The target is a carboxypeptidase regulatory-like domain-containing protein from Planctomycetia.

Target sequence: MVCGCGPKAPYDLAPVSGVVTLDGEPLAGGVVSFQPRADGDVAPGPGSTGRCDKSGQFTLQTIKGEPGAVVGAHHVRIYSHSSDQPVASDDDRAGAPRERVPARYNYQSDLTADVPAAGIEQLQYDLKTEASGDES

Starting nanobody, numbered sequentially along the chain: EVQLVESGGGLVQAGGSLRLSCVASGIDLRFAVLAWYRQPPGNERDWVATIFFEETVYADSVKGRFTVSRDNAKNTLYLQMNSLEPEDTATYYCWDRFNKIWGQGTLVTVSS

The two are predicted to dock like this:
């Protein structure tokens, strides 16, 4: 061992699974991304992803393909990714899949998760295309 | 349909550099988990590197010499290979984890 505050400690991984719905319907083919948050000057470890099956259920693997996600806090992003059909538009975007999940759950996401050492088997993400109706 | 097409392989002397390209169609690379693999002559296919969003990871044998990047506007994944050694001789493949699709490969030969 090189020193008392030496290289980043080995990552602890824990199993993570759950389900995603969009407006009450399973988000089949969706992608869930967990990105571990940095804690000070400590490198946060690898991100994890999972693809939702036909029931909207996902199980995470690290970017290296290891089951689970790093123990600790994560920033979460969720994408529809799959499309039954490309939508051609007047913008000449033929063939590109259309994102069905609102930006507040992906590009502008403030979703978080805290992965305990024991893991999580019952994460639930109930996404809505319509905003909650809160006024600010 | 999903397709991956690698290019940029060729013959290079040891110590040289080469950049491989993988052009994707039928997917949006921004949301894909993409990897480079290589198969040395007479050997099994070995993992080289993986990219998802801005996160990259590398096999120990190529760290510091190889860099993965992508150009989302061109839907193209790149592998920059520097300080090439004869042991890097292989057919290099692009892999899409979600669709389980391989490219056809591009041959890199490093002569001593």
């Amino acid at each position: 061992m090189v020193c008392g505050c030496g290289p980043k400690a080995p990552y602890d991984l824990a199993p993570v699974s759950g389900v995603v719905t969009l407006d009450g319907e399973p988000l089949a083919g969706g992608v869930v991304s967990f990105q571990p948050r940095a804690d000070g000057d400590v490198a946060p470890g690898p991100g994890s992803t999972g693809r939702c099956d036909k029931s909207g259920q996902f199980t995470l693997q690290t970017i290296k393909g290891e089951p689970g996600a790093v123990v600790g806090a994560h920033h979460v992003r969720i994408y529809s990714h799959s499309s039954d059909q490309p939508v051609a538009s007047d913008d000449d975007r033929a063939g590109a899949p259309r994102e069905r999940v609102p930006a507040r759950y992906n590009y502008q996401s403030d979703l978080t998760a805290d992965v305990p050492a024991a893991g999580i088997e019952q994460l639930q993400y109930d996404l809505k295309t319509e905003a909650s109706g809160d006024e600010s | 349909e999903v397709q991956l097409v690698e290019s940029g392989g060729g013959l290079v002397q040891a110590g040289g550099s080469l950049r491989l390209s993988c052009v994707a169609s039928g997917i949006d690379l921004r949301f894909a988990v993409l990897a480079w693999y290589r198969q040395p002559p007479g050997n099994e296919r070995d993992w080289v590197a993986t990219i998802f969003f801005e996160e990259t990871v590398y096999a120990d044998s190529v760290k510091g010499r190889f860099t993965v990047s992508r150009d989302n506007a061109k839907n193209t994944l790149y592998l920059q290979m520097n300080s090439l050694e004869p042991e890097d001789t292989a057919t290099y493949y692009c892999w899409d984890r979600f669709n389980k699709i391989w490219g056809q490969g591009t041959l890199v030969t490093v002569s001593s």

All structures and binding outcomes here come from computation, and none was measured by experiment.

## Trial 1: Phe52Trp

Phe52Trp was inferior to the starting design by the score. In the binder's CDR2, Phe52 had rested against target Ser33 and Thr49, both on strands, and Ile63, on a loop. With tryptophan, no reliable binding arrangement emerged. The larger double ring may have fitted this site poorly.

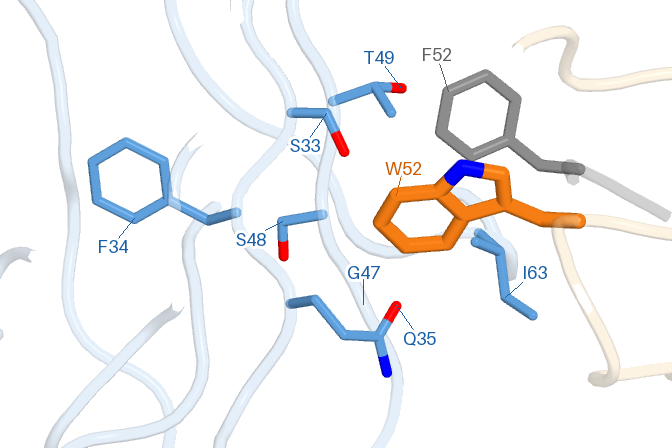
Phe52Trp near target Ser33, Thr49 and Ile63, with the old side chain gray, the new one orange and target residues blue. Each close-up shows one of several predicted models, with close polar atoms joined by dashes; the description keeps to bonds found in a majority of the models.

## Trial 2: Arg97Gln

Arg97Gln, in CDR3, was computed to be unfavorable. Arginine had hydrogen-bonded to the backbone of target Thr62 and Ile63, a job suited to its long reach and multiple donor groups. Glutamine is shorter and uncharged, and the variant could not be placed on the target with confidence. The starting design remained the incumbent, the best so far.

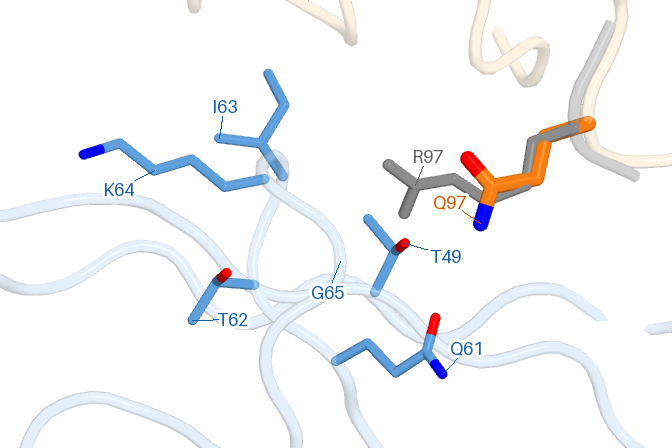
Arg97Gln laid onto the earlier design's pose, near target Thr62 and Ile63.

## Trial 3: Thr56Ile

The CDR2 substitution Thr56Ile was superior by the score and became the incumbent. Neither residue made lasting contact with the target, but the binder shifted position and its Phe52 gained a contact with target Val31. Exchanging a hydroxyl-bearing side chain for a hydrophobic one may have helped indirectly, by changing how CDR2 sat.

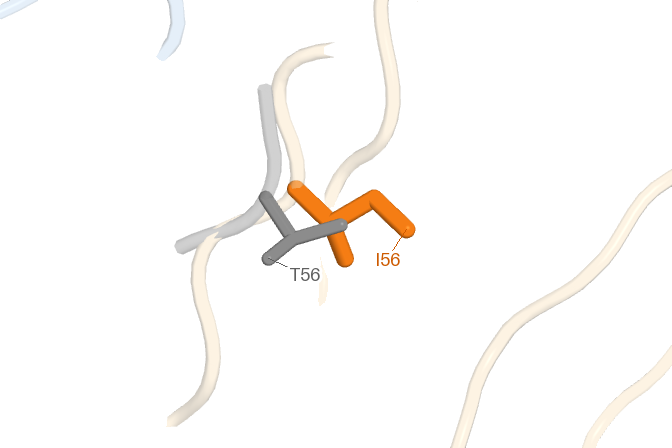
Thr56Ile, with no target residue close enough to be drawn.

## Trial 4: Leu29Ile

Leu29Ile was computed to be favorable and was carried forward. This CDR1 position had no consistent target contact before or after. Isoleucine keeps leucine's size and hydrophobicity while branching closer to the backbone, which can influence loop shape, but the contacts did not explain the gain.

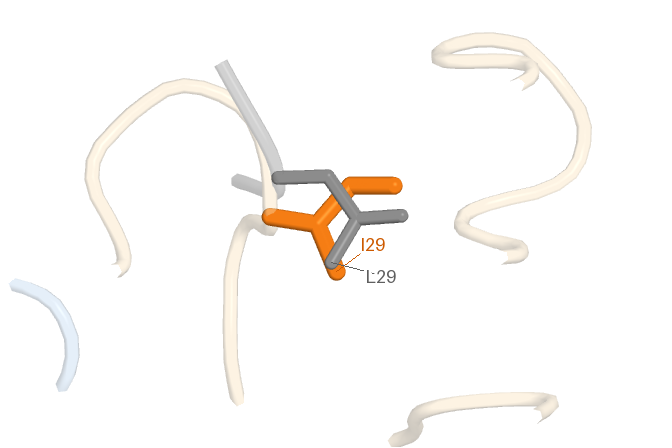
Leu29Ile, with no target residue within drawing range.

## Trial 5: Phe53Met

By the score, Phe53Met was superior, and it joined the incumbent. Both side chains at this CDR2 position lay against Tyr79, on a target strand, so the contact did not require a second aromatic ring. Methionine's flexible, sulfur-containing chain often packs well on aromatics and may have settled more comfortably there.

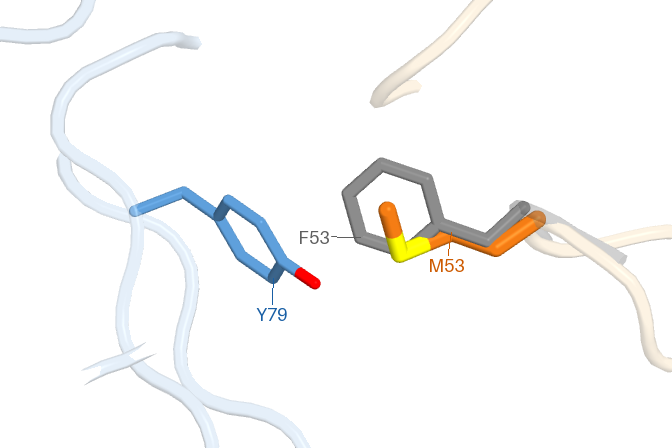
Phe53Met beside target Tyr79.

## Trial 6: Phe52Ser

Phe52Ser was inferior to the incumbent by the score. Phenylalanine had spanned target Val31, Ser33, Thr49 and Ile63, whereas serine reached only Ile63. Binder Met53 picked up Val31, but binder Val57 lost target Lys64. The small polar side chain probably left too much of the ring's site unfilled.

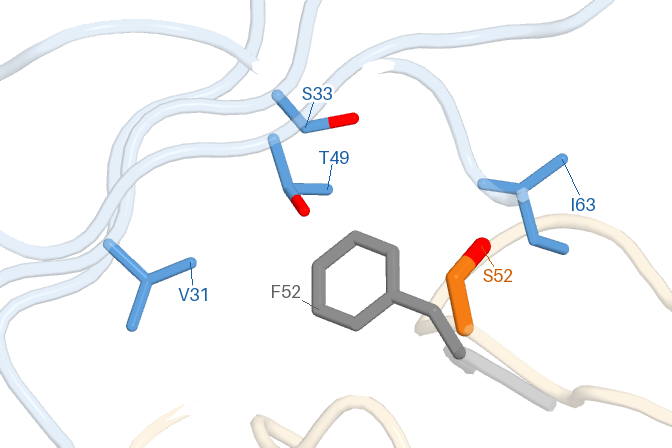
Phe52Ser among target Val31, Ser33, Thr49 and Ile63.

## Trial 7: Arg97Tyr

Arg97Tyr was computed to be strongly unfavorable. Tyrosine touched target Ile63 and hydrogen-bonded to its backbone, but arginine's bond to Thr62 was gone.

The changes spread to CDR2. Binder Phe52 and Glu55 both lost Ile63, gaining target Tyr79 and Gln35 respectively, and Glu55 gave up its hydrogen bond to the backbone of target Gly47. A rigid ring at position 97 seemed to disturb the binder's wider hold on the Ile63 loop.

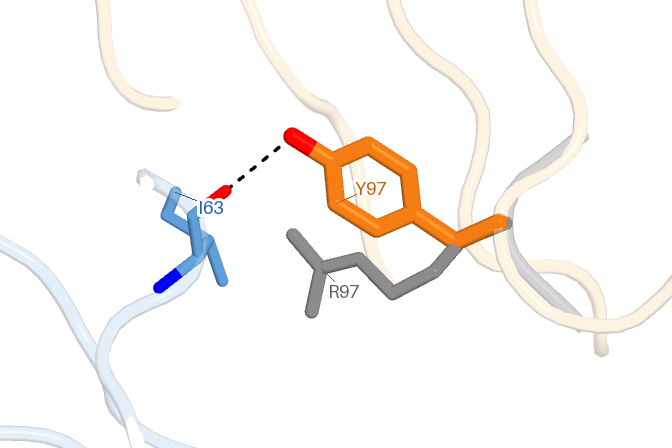
Arg97Tyr beside target Ile63, with the old binder laid onto the new pose.

## Trial 8: Phe52Leu

The score ranked Phe52Leu far inferior to the incumbent. In place of the ring's contacts with target Val31, Ser33, Thr49 and Ile63, leucine yielded no dependable model of the complex. Hydrophobicity alone was apparently insufficient, and a flat shape may have mattered. Why leucine fared worse than serine remained unclear.

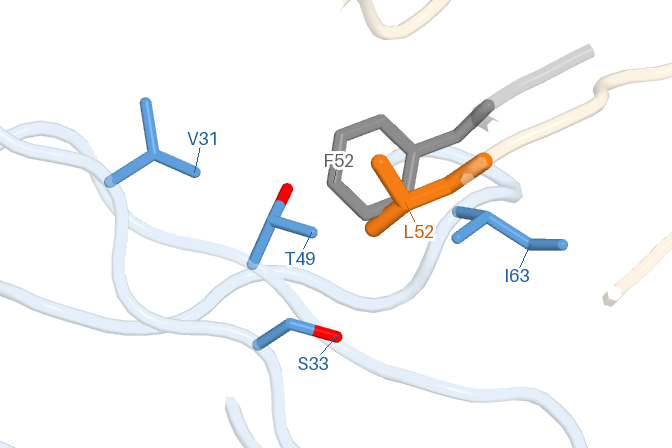
Phe52Leu near target Val31, Ser33, Thr49 and Ile63.

## Trial 9: Asn99Leu

In CDR3, Asn99Leu was computed to be highly unfavorable. The incumbent's asparagine hydrogen-bonded to Arg51, on a target strand. Leucine is similar in size but has no polar group, and it leaned on target Ser83 and Asp84 instead. Nonpolar contact with these polar residues was probably a poor exchange for the bond.

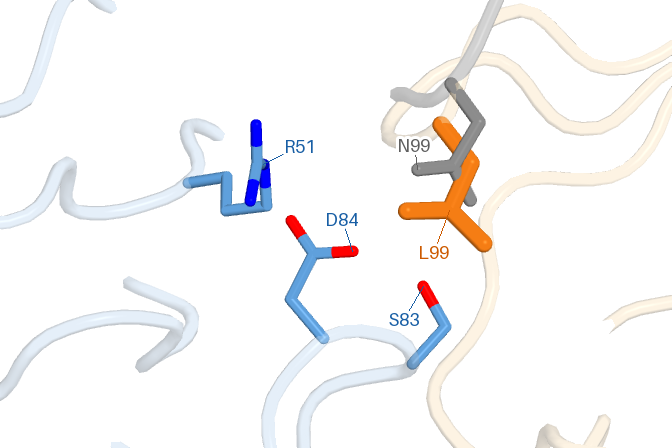
Asn99Leu near target Arg51, Ser83 and Asp84.

## Trial 10: Arg97Gln

Arg97Gln, now made on the incumbent carrying Leu29Ile + Phe53Met + Thr56Ile, was again inferior by the score. This time the complex could be modelled, with the binder shifted. Glutamine kept a hydrogen bond to the backbone of target Thr62, added one to Thr49 and touched Gln61, but lost the backbone bond to Ile63.

Binder Tyr37 and Thr50 gained hydrogen bonds to the backbone of target Lys64 and Ile63, respectively. Meanwhile, binder Phe52 traded Ile63 for Tyr79, Phe31 lost Tyr79, and Glu55 lost its bond to Gly47. As with tyrosine, new contacts did not compensate, suggesting that arginine's hold on two adjacent backbone positions helped set the binder's orientation.

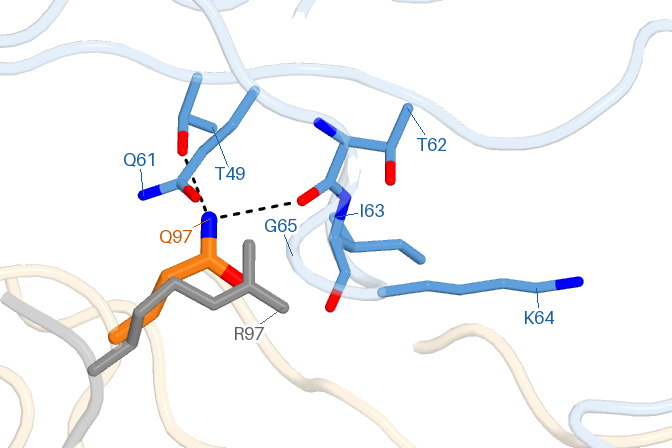
Arg97Gln near target Thr49, Gln61, Thr62 and Ile63.

## Trial 11: Asn99Tyr

Asn99Tyr proved far inferior by the score. Tyrosine lay against target Arg51 and Ser83 and hydrogen-bonded to Ser83, while binder Arg97 gained packing on target Ile63. Asparagine's hydrogen bond to Arg51 was missing, however. Touching that arginine did not appear to replace bonding to it.

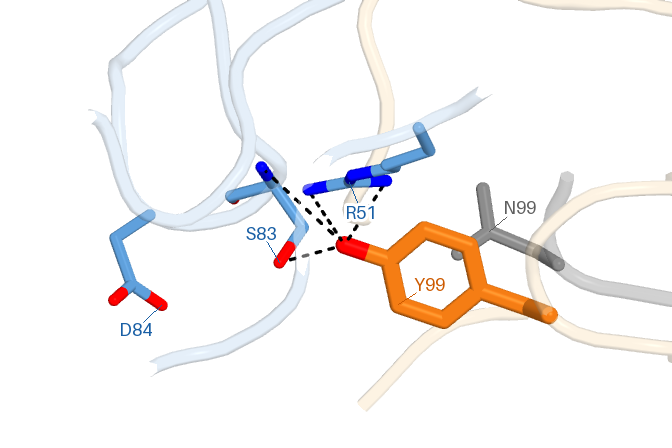
Asn99Tyr near target Arg51, Ser83 and Asp84.

## Trial 12: Asn99Thr

The computed effect of Asn99Thr was also strongly unfavorable. Threonine is polar but shorter than asparagine, and it held no stable contact with the target. All three replacements had lost the hydrogen bond to target Arg51, which pointed to a need for the reach and geometry of asparagine's amide.

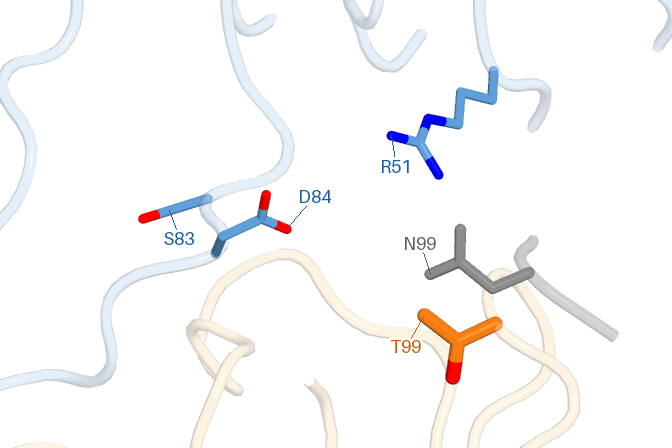
Asn99Thr with target Arg51, Ser83 and Asp84.

## Trial 13: Phe98Lys

Phe98Lys was computed to be very unfavorable. This CDR3 ring had covered target Val31, Gly50 and Arg51, while its backbone hydrogen-bonded to Arg51. With lysine, the binder found no convincing placement. Glycine leaves room for a flat ring to approach a strand closely, and lysine probably sacrificed that fit while bringing positive charge near the target's arginine.

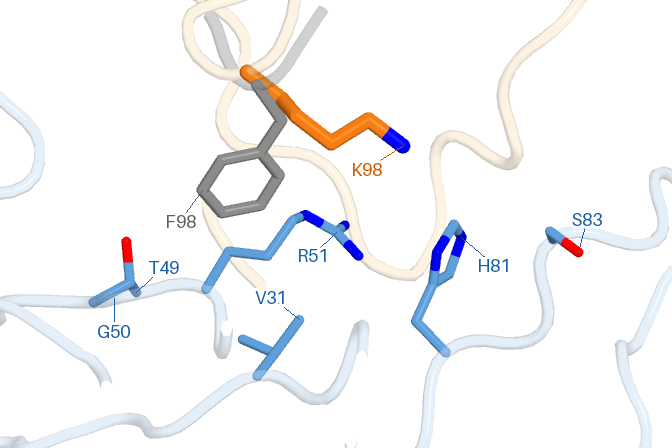
Phe98Lys near target Val31, Gly50 and Arg51.

## Trial 14: Phe52Tyr

By the score, Phe52Tyr was inferior by a wide margin. Tyrosine adds only a hydroxyl, yet it kept Thr49 and lost target Val31, Ser33 and Ile63. Binder Arg97 gained packing on Ile63, but binder Phe98 lost target Gly50. Together with the tryptophan, serine and leucine results, this suggested a site closely matched to phenylalanine's size, shape and nonpolar edge.

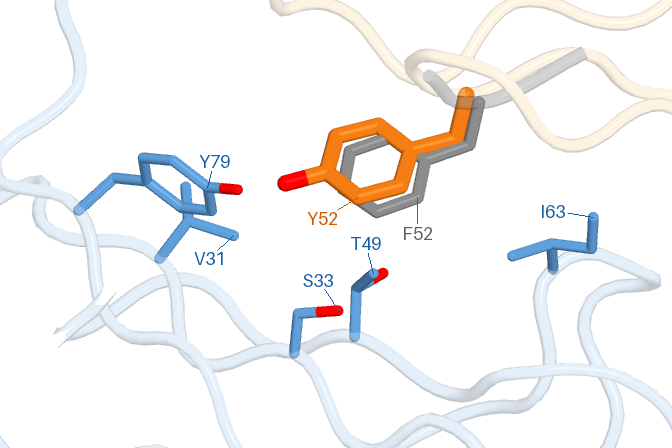
Phe52Tyr near target Val31, Ser33, Thr49 and Ile63.

## Trial 15: Ala32Ser

Ala32Ser was computed to be favorable and entered the incumbent. Neither side chain at this CDR1 position engaged the target consistently. The added hydroxyl could have supported the loop's conformation, but the contacts offered no explanation.

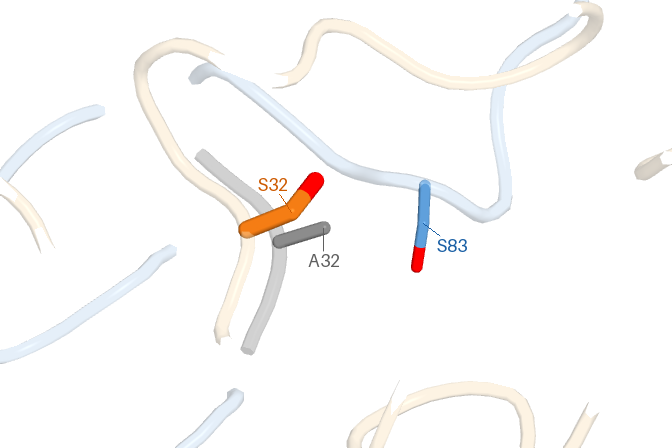
Ala32Ser with target Ser83 nearby.

## Trial 16: Phe31Asn

Phe31Asn was far inferior to the incumbent by the score. In CDR1, phenylalanine had packed against target Tyr79 and His81. Asparagine still touched His81 and added a hydrogen bond to it, but no longer reached Tyr79. One polar bond seemed a poor replacement for a ring bridging two aromatic side chains.

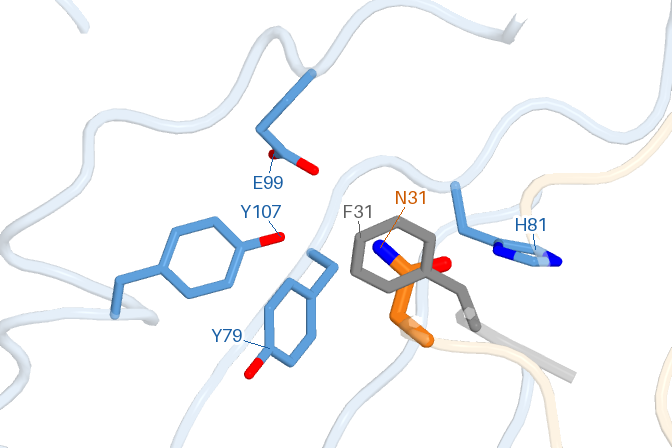
Phe31Asn near target Tyr79 and His81.

## The resulting design

The best design overall carried Leu29Ile + Ala32Ser + Phe53Met + Thr56Ile. It was far superior to the start by the score, and its interface was predicted with confidence.

Final sequence: EVQLVESGGGLVQAGGSLRLSCVASGIDIRFSVLAWYRQPPGNERDWVATIFMEEIVYADSVKGRFTVSRDNAKNTLYLQMNSLEPEDTATYYCWDRFNKIWGQGTLVTVSS

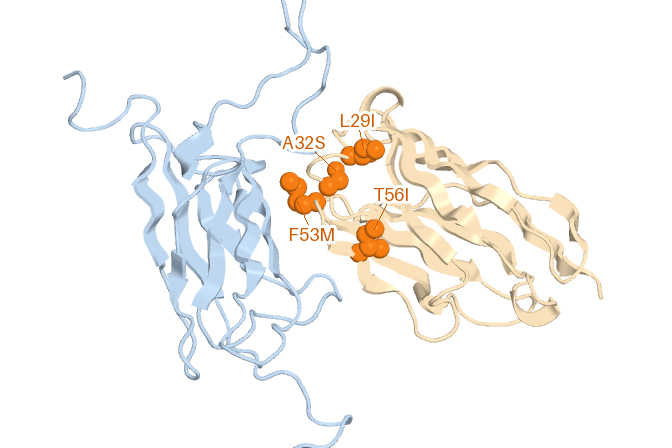
The whole final complex, with the target pale blue, the binder pale orange and the side chains that differ from the start as orange spheres.

## What this target wants from a binder

The predictions favored three phenylalanines on the target's strands and adjoining loops: binder Phe52 across Val31, Ser33, Thr49 and Ile63; Phe98 across Val31, Gly50 and Arg51; and Phe31 against Tyr79 and His81. Position 52 accepted none of the smaller, larger or more polar residues tried, while positions 31 and 98 were each tested only once. At position 53, methionine was preferred to phenylalanine against target Tyr79.

They also favored precisely placed polar groups: binder Arg97 reaching the backbone of target Thr62 and Ile63, and Asn99 bonding to target Arg51 and, in the final model, Ser83.

Other contacts in that model were never tested by substitution. Binder Thr50, Glu55 and Val57 gathered around target Ile63, with Glu55 also bonding to the Gly47 backbone and Val57 touching Lys64. Binder Glu54 formed a salt bridge with target Arg77, and binder Ile27 rested on target Ser83.

Overall, the predictions favored keeping the three rings, Arg97 and Asn99, and making modest changes around them, as with Ile29, Ser32 and Ile56, none of which steadily touched the target. They argued against trading ring packing for polar side chains, or giving up the hydrogen bonds of positions 97 and 99 for new contacts elsewhere.